# Side-chain replacements in a nanobody against Gp437

The target was Gp437, with the sequence: MHYEETKKDLFTLPTDYVLAHCIATDARMGAGIAVEFAKRYGGLRPKLQNMDLAIGDVILYKKNILTHQVLNLITKKYSTGKPTRDSFNQTILNLKKVVLENNIKKIGMPLIGSGLDRLSWSESRNFIQETFKDIDVEIIVCKL

The starting nanobody, numbered sequentially and not by an antibody scheme, was: EVQLVESGGGLVQAGGSLRLSCVASGIIISNNIMAWYRQPPGNERDWVATIFRDLTVYADSVKGRFTVSRDNAKNTLYLQMNSLEPEDTATYYCWDRDNRIWGQGTLVTVSS

Predicted complex (target, then binder):
Amino acid sequence: MHYEETKKDLFTLPTDYVLAHCIATDARMGAGIAVEFAKRYGGLRPKLQNMDLAIGDVILYKKNILTHQVLNLITKKYSTGKPTRDSFNQTILNLKKVVLENNIKKIGMPLIGSGLDRLSWSESRNFIQETFKDIDVEIIVCKL
Amino acid sequence: EVQLVESGGGLVQAGGSLRLSCVASGIIISNNIMAWYRQPPGNERDWVATIFRDLTVYADSVKGRFTVSRDNAKNTLYLQMNSLEPEDTATYYCWDRDNRIWGQGTLVTVSS
């Protein structure tokens, strides 16, 4: 595994990076970076809202070959709520399974679980690094 | 037919141990995200533990006391429960996230 944190706009990564972000089961995508994902990937929000989503789900979305694929990490029940450490960690385990099944080699993400979600970034980072340490994947965390 | 069947529940004194089993039929669970949940009387189902391959994650309330494991040859998921407390009293469910299938549950009662 290769891991990097950098000051960069997530959406400027090359299109062979799959972009990850956290959302709720209701898929409102009305706050934080989820607003930008909803704008850039038309069809994403309606597709997710038509699914029976549960905490821990990881949904890979492909709009077309010219845009980033998106990993939608379902870490909380309601968009007005917050994830727990337990719900976040469950979701990261499922993320590893989806990464392996889809042969994903390059992942870009914001400081997932931080900010509005109020989880400790250092704890989230440590769990991500431990979870992915044994597989061939590049993870770039983009912060502004 | 695809089924998950839990067993091993029962009455146990506080401080005791139980091992729950979840036997899968009609599917192979070795590469699936598998979990244990529990439903205390009159409450919602609570997450207990998740396993994927060699990775395990536990709820804080059970860390250090419970161990999830799997025997791929028997297509069986286990939950070893040690140092049981009355608060662990619940119906325990096996869940396959990949197939979204629940077992029927097995009751654990921990008496003081």

All structures and effects on binding described here were computed from models of the complex, and none was measured.

## R to K at position 100

Given R to K at position 100, the binder was predicted to bind the target no differently. This CDR3 arginine formed a salt bridge with D57, on a strand of the target, and lysine formed one too. The shared positive charge probably made the two interchangeable here. The starting design remained the parent, the best design so far and the basis of the next mutant.

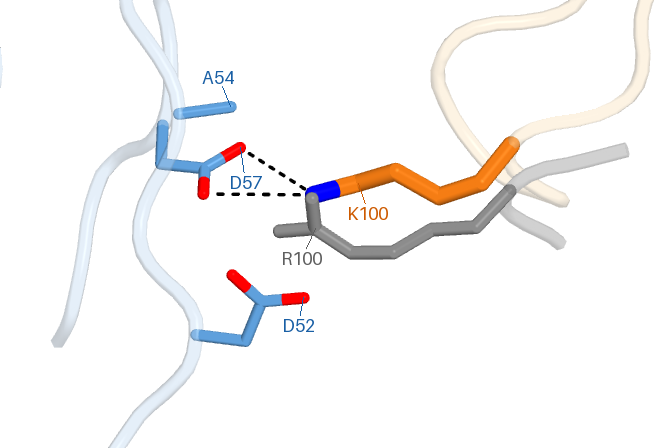
R to K at binder position 100, with the old side chain in gray, the new one in orange and target residues D52, A54 and D57 in blue. Here and below, any dashes link polar atoms that lie close in one sampled model; the description keeps to bonds found in a majority of the models.

## R to K at position 53

R to K at position 53, when placed in the parent, left predicted binding where it was. The arginine, in CDR2, only grazed target L100, and the lysine made no lasting contact. So marginal an interaction apparently cost little to lose. The replacement was not kept.

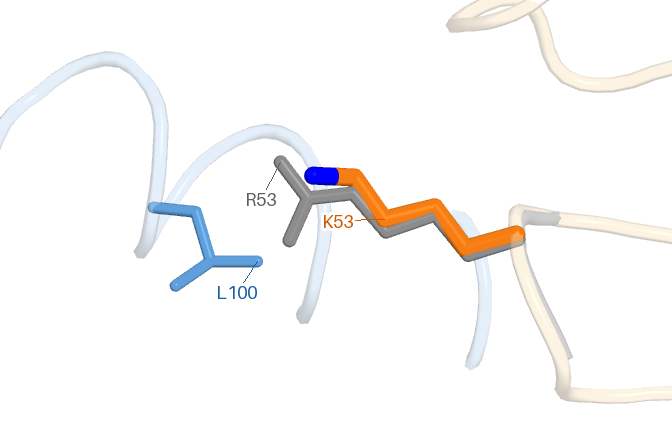
R to K at binder position 53, shown with target L100.

## N to K at position 31 and R to Q at position 53

For N to K at position 31 together with R to Q at position 53, computed binding was steady. In CDR1, N31 had made a backbone hydrogen bond to target K97, whereas K31 merely brushed that residue. In CDR2, Q53 exchanged the arginine's faint contact with target L100 for a hydrogen bond to target K96. The lost and gained bonds may have offset each other, although this mutant could not separate their effects. The parent was unchanged.

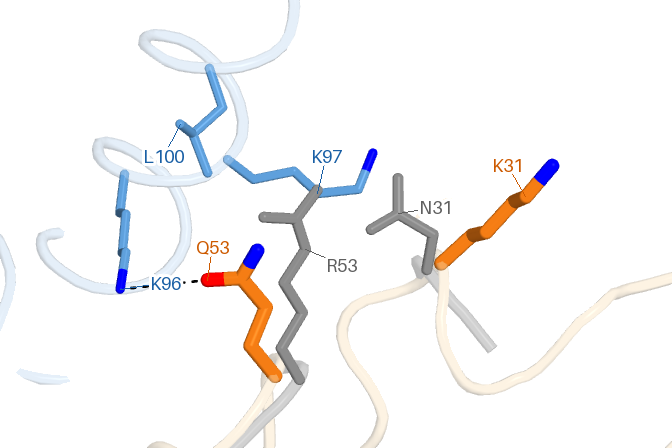
R to Q at binder position 53 and N to K at position 31, shown with target K96, K97 and L100.

## N to K at position 31 and V to L at position 57

As a result of N to K at position 31 and V to L at position 57, predicted affinity was gained. Binder K31 again gave up the hydrogen bond to target K97. In CDR2, V57 had rested against target L93 and F127, and the longer leucine kept both contacts while also reaching target N89 and Q90. Nearby, binder F52 lost its contact with target L100.

Fuller coverage of this helical, partly hydrophobic surface by leucine was a plausible cause of the gain, but this comparison alone could not assign the credit. Both replacements were carried into the new parent.

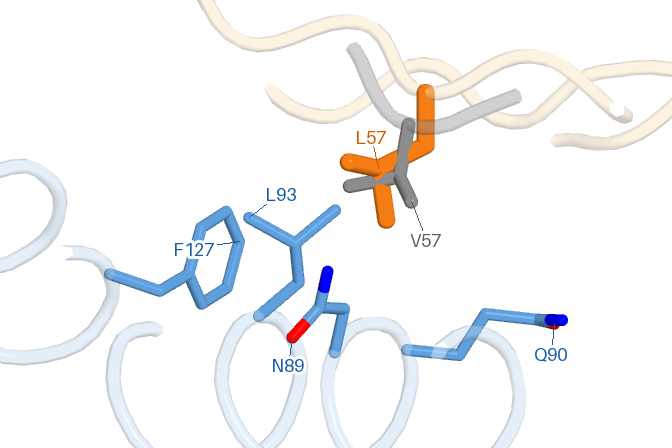
V to L at binder position 57, shown with target N89, Q90, L93 and F127.

## D to R at position 98

When the binder took on D to R at position 98, the predicted result was a large loss of binding. D98, in CDR3, had lain against target K97 and formed a salt bridge with it, despite the nearby negative charge of target E101. The mutant could not be placed reliably on the target, so its contacts were unknown. Reversing the charge presumably turned attraction to that lysine into repulsion, outweighing any benefit near the glutamate. The parent was retained.

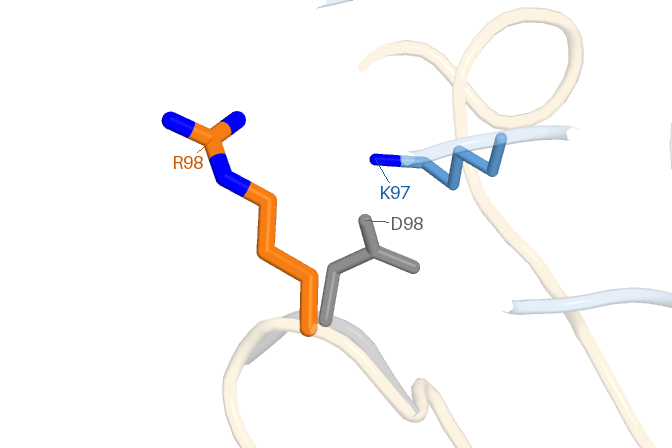
D to R at binder position 98, with the mutant overlaid on the parent's pose beside target K97.

## T to N at position 50 and R to Y at position 100

Relative to the parent, T to N at position 50 with R to Y at position 100 was predicted to disfavor complex formation. In CDR2, T50 had lightly touched target Q90 and L93, and asparagine settled more firmly against the latter. In this parent, binder R100 made both a salt bridge with target D57 and a hydrogen bond to the backbone of target D52. Tyrosine offered only a hydrogen bond to target D57.

Removing a positive charge from this acidic patch could explain the decline, though a cost from position 50 was not excluded. Neither replacement was kept.

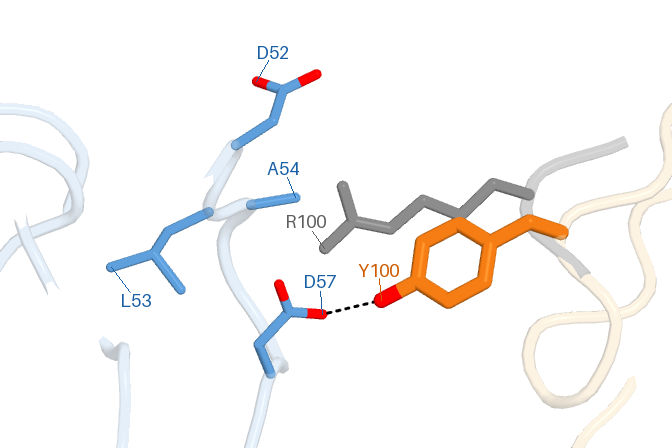
R to Y at binder position 100, shown with target D52, L53, A54 and D57.

## R to Q at position 53

Given R to Q at position 53 alone, the binder was predicted to bind the target better. The parent's arginine leaned on target L100, whereas glutamine hydrogen-bonded to target K96. A neutral amide can accept a hydrogen bond from lysine without bringing another positive charge close to it, which probably suited this site. The mutant became the parent.

This new parent differed from the earlier, neutral mutant at positions 31 and 53 only in having leucine at position 57. That comparison pointed to a contribution from the leucine, and it warned against dismissing a replacement such as this glutamine after one paired test.

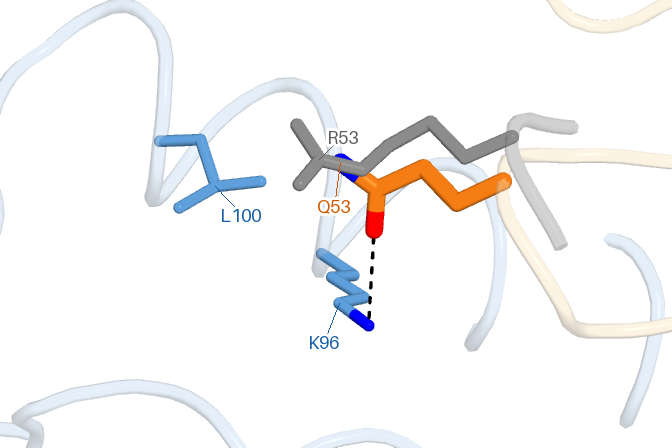
R to Q at binder position 53, shown with target K96 and L100.

## I to V at position 29

Placed in the parent, I to V at position 29 did not shift modelled binding. Neither side chain at this CDR1 position engaged the target consistently, so trimming a methyl group probably mattered little. A salt bridge appeared elsewhere, between binder R100 and target D52, without improving the outcome. Isoleucine was retained.

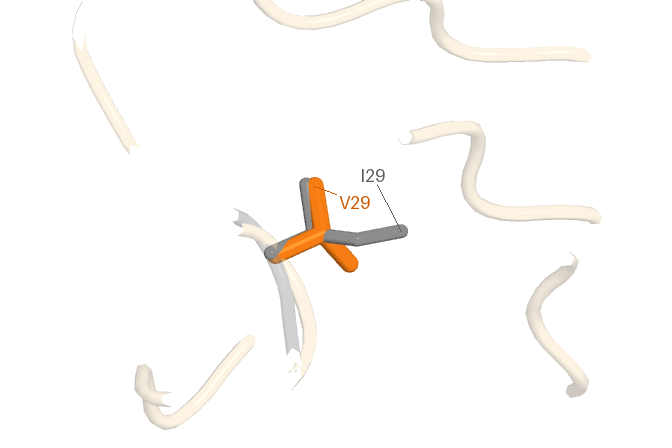
I to V at binder position 29, with no target residue near enough to be drawn.

## M to I at position 34

For M to I at position 34, predicted binding held steady. This CDR1 position had no stable contact with the target as either methionine or isoleucine, and the exchange of hydrophobic residues seemed tolerated. The salt bridge from binder R100 to target D52 appeared again, and again brought no evident advantage. The parent stayed as it was.

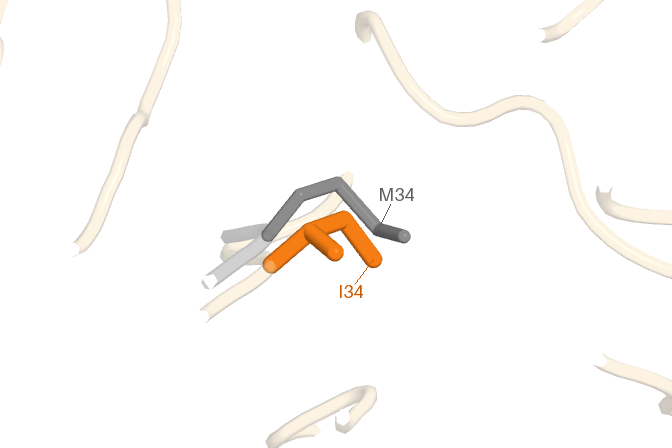
M to I at binder position 34, with no target residue within drawing distance.

## N to T at position 99

As a result of N to T at position 99, computed affinity rose. The position lay in CDR3, amid the binder's charged R97, D98 and R100, but neither asparagine nor threonine held a contact with the target. Binder R100 gained the salt bridge to target D52, while binder D98 lost its close packing with target K97 but kept their salt bridge.

The contacts did not explain the gain, since the same new bridge had appeared in two neutral mutants. The branched threonine may have influenced the shape of the loop. The replacement was carried forward.

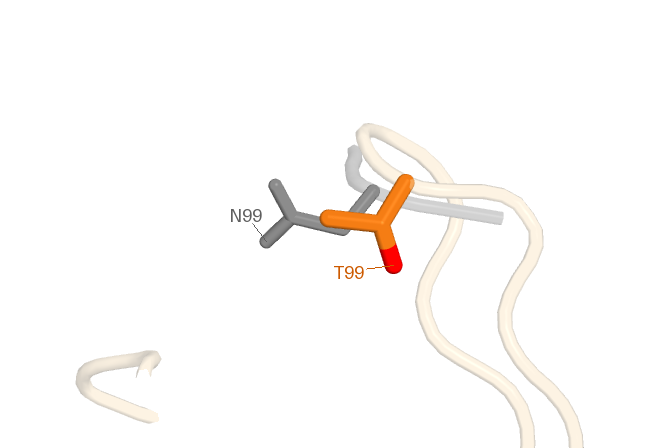
N to T at binder position 99, with no target residue close enough to appear.

## F to M at position 52 and D to I at position 98

When the binder took on F to M at position 52 and D to I at position 98, the modelled result was a severe loss of binding. The ring of F52, in CDR2, had lain against target K96 and K97, whose long hydrocarbon stems suit an aromatic partner, and binder D98 had paired with the charge of target K97. No dependable arrangement of the complex emerged for the mutant.

Both replacements thus altered partners of the same target lysine. Loss of the salt bridge was a likely contributor, but the cost of removing the ring could not be judged separately. The mutant was discarded.

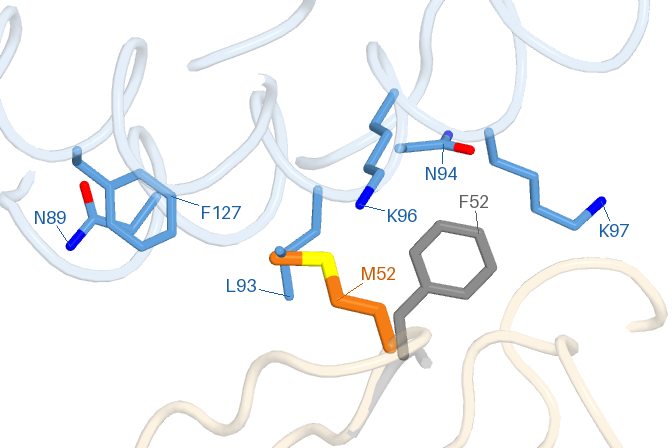
F to M at binder position 52, with the mutant overlaid on the parent's pose among target N89, L93, N94, K96, K97 and F127.

## L to F at position 55 and R to L at position 97

Relative to the parent, L to F at position 55 with R to L at position 97 was predicted to disfavor complex formation strongly. In CDR2, phenylalanine preserved the leucine's contacts with target L93 and T131 and added target E130. In CDR3, leucine still sat against target G56 and N94, but it lacked the arginine's salt bridge to target D57 and its hydrogen bond to the backbone of target I55.

A new hydrogen bond from binder T50 to target Q90 and a new contact between binder R100 and target A54 did not compensate. The missing polar interactions of binder R97 were the more obvious explanation, although neither replacement was tested alone. Neither was kept.

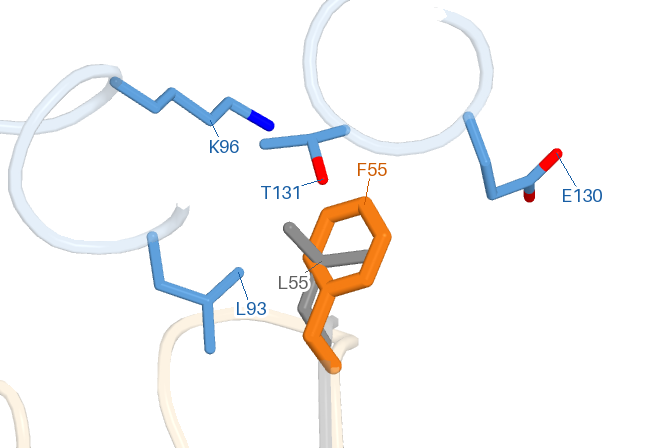
L to F at binder position 55, shown with target L93, K96, E130 and T131.

## L to R at position 55

Given L to R at position 55, the binder was expected to bind the target worse. Leucine had nestled against target L93 and T131, and arginine kept the first contact while trading the second for target F127. A charged group was probably ill suited to these hydrophobic neighbors, and it formed no salt bridge in return. The parent kept its leucine.

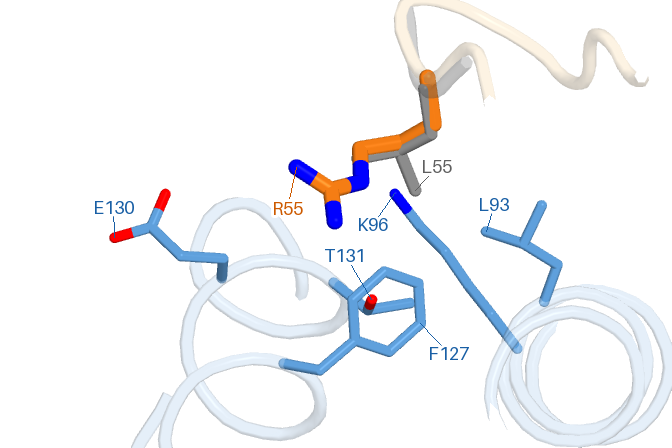
L to R at binder position 55, shown with target L93, K96, F127, E130 and T131.

## D to W at position 98

D to W at position 98, when placed in the parent, shifted predicted binding unfavorably. Tryptophan removed the negative charge near target E101, but it also gave up the salt bridge to target K97 and found no persistent contact of its own. Mutants with arginine, isoleucine or tryptophan here had all fared worse, which suggested that pairing with the lysine mattered more than relieving the repulsion. Aspartate was retained.

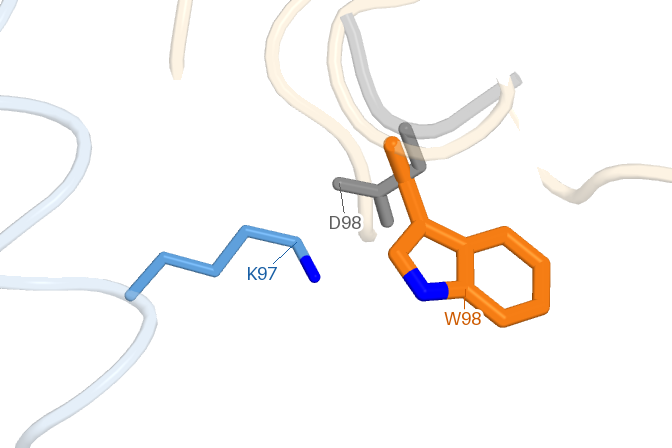
D to W at binder position 98, shown with target K97.

## D to T at position 54

For D to T at position 54, computed binding was about level. D54, in CDR2, had sat near the similarly charged target D134, and threonine removed that apposition without forming a contact. The repulsion was perhaps too weak to matter. The replacement was not adopted.

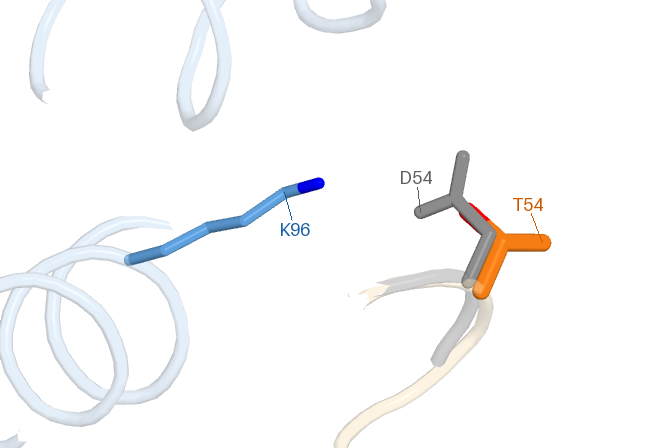
D to T at binder position 54, shown with target K96.

## The resulting design and the preferences of Gp437

The best design combined N to K at position 31, R to Q at position 53, V to L at position 57 and N to T at position 99. It was predicted to bind far better than the starting nanobody, and its interface was modelled with confidence.

Its sequence was: EVQLVESGGGLVQAGGSLRLSCVASGIIISKNIMAWYRQPPGNERDWVATIFQDLTLYADSVKGRFTVSRDNAKNTLYLQMNSLEPEDTATYYCWDRDTRIWGQGTLVTVSS

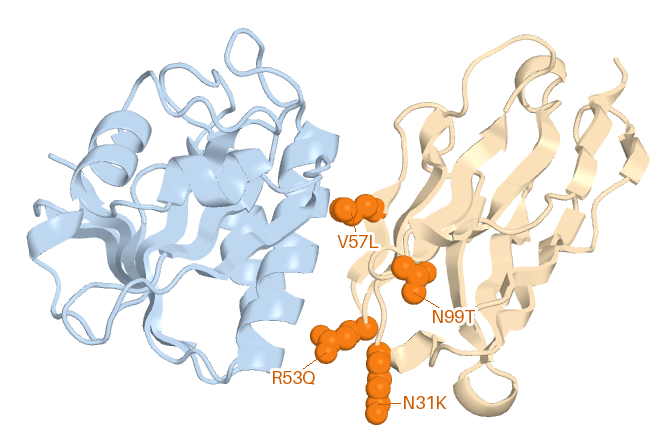
The whole final complex, with the target in pale blue, the binder in pale orange and the side chains that differ from the start as orange spheres.

Against the target's helices, the predictions favored mostly hydrophobic side chains. Binder L57 covered target N89, Q90, L93 and F127, binder L55 met target L93 and T131, and the neutral amide of binder Q53 bonded to target K96. Binder I33, against target N94 and K97, and framework W47, against target D86 and Q90, completed this surface with binder F52, although none of the three was varied alone.

In CDR3, the predictions favored complementary charges: arginine at position 97 for target D57 and the backbone of target I55, aspartate at 98 for target K97, and a positive side chain at 100 for the patch around target D52 and D57. They also preferred threonine to asparagine at 99, for reasons the contacts left open. They disfavored arginine at binder position 55 and every mutant that removed or reversed a charge at binder position 97, 98 or 100.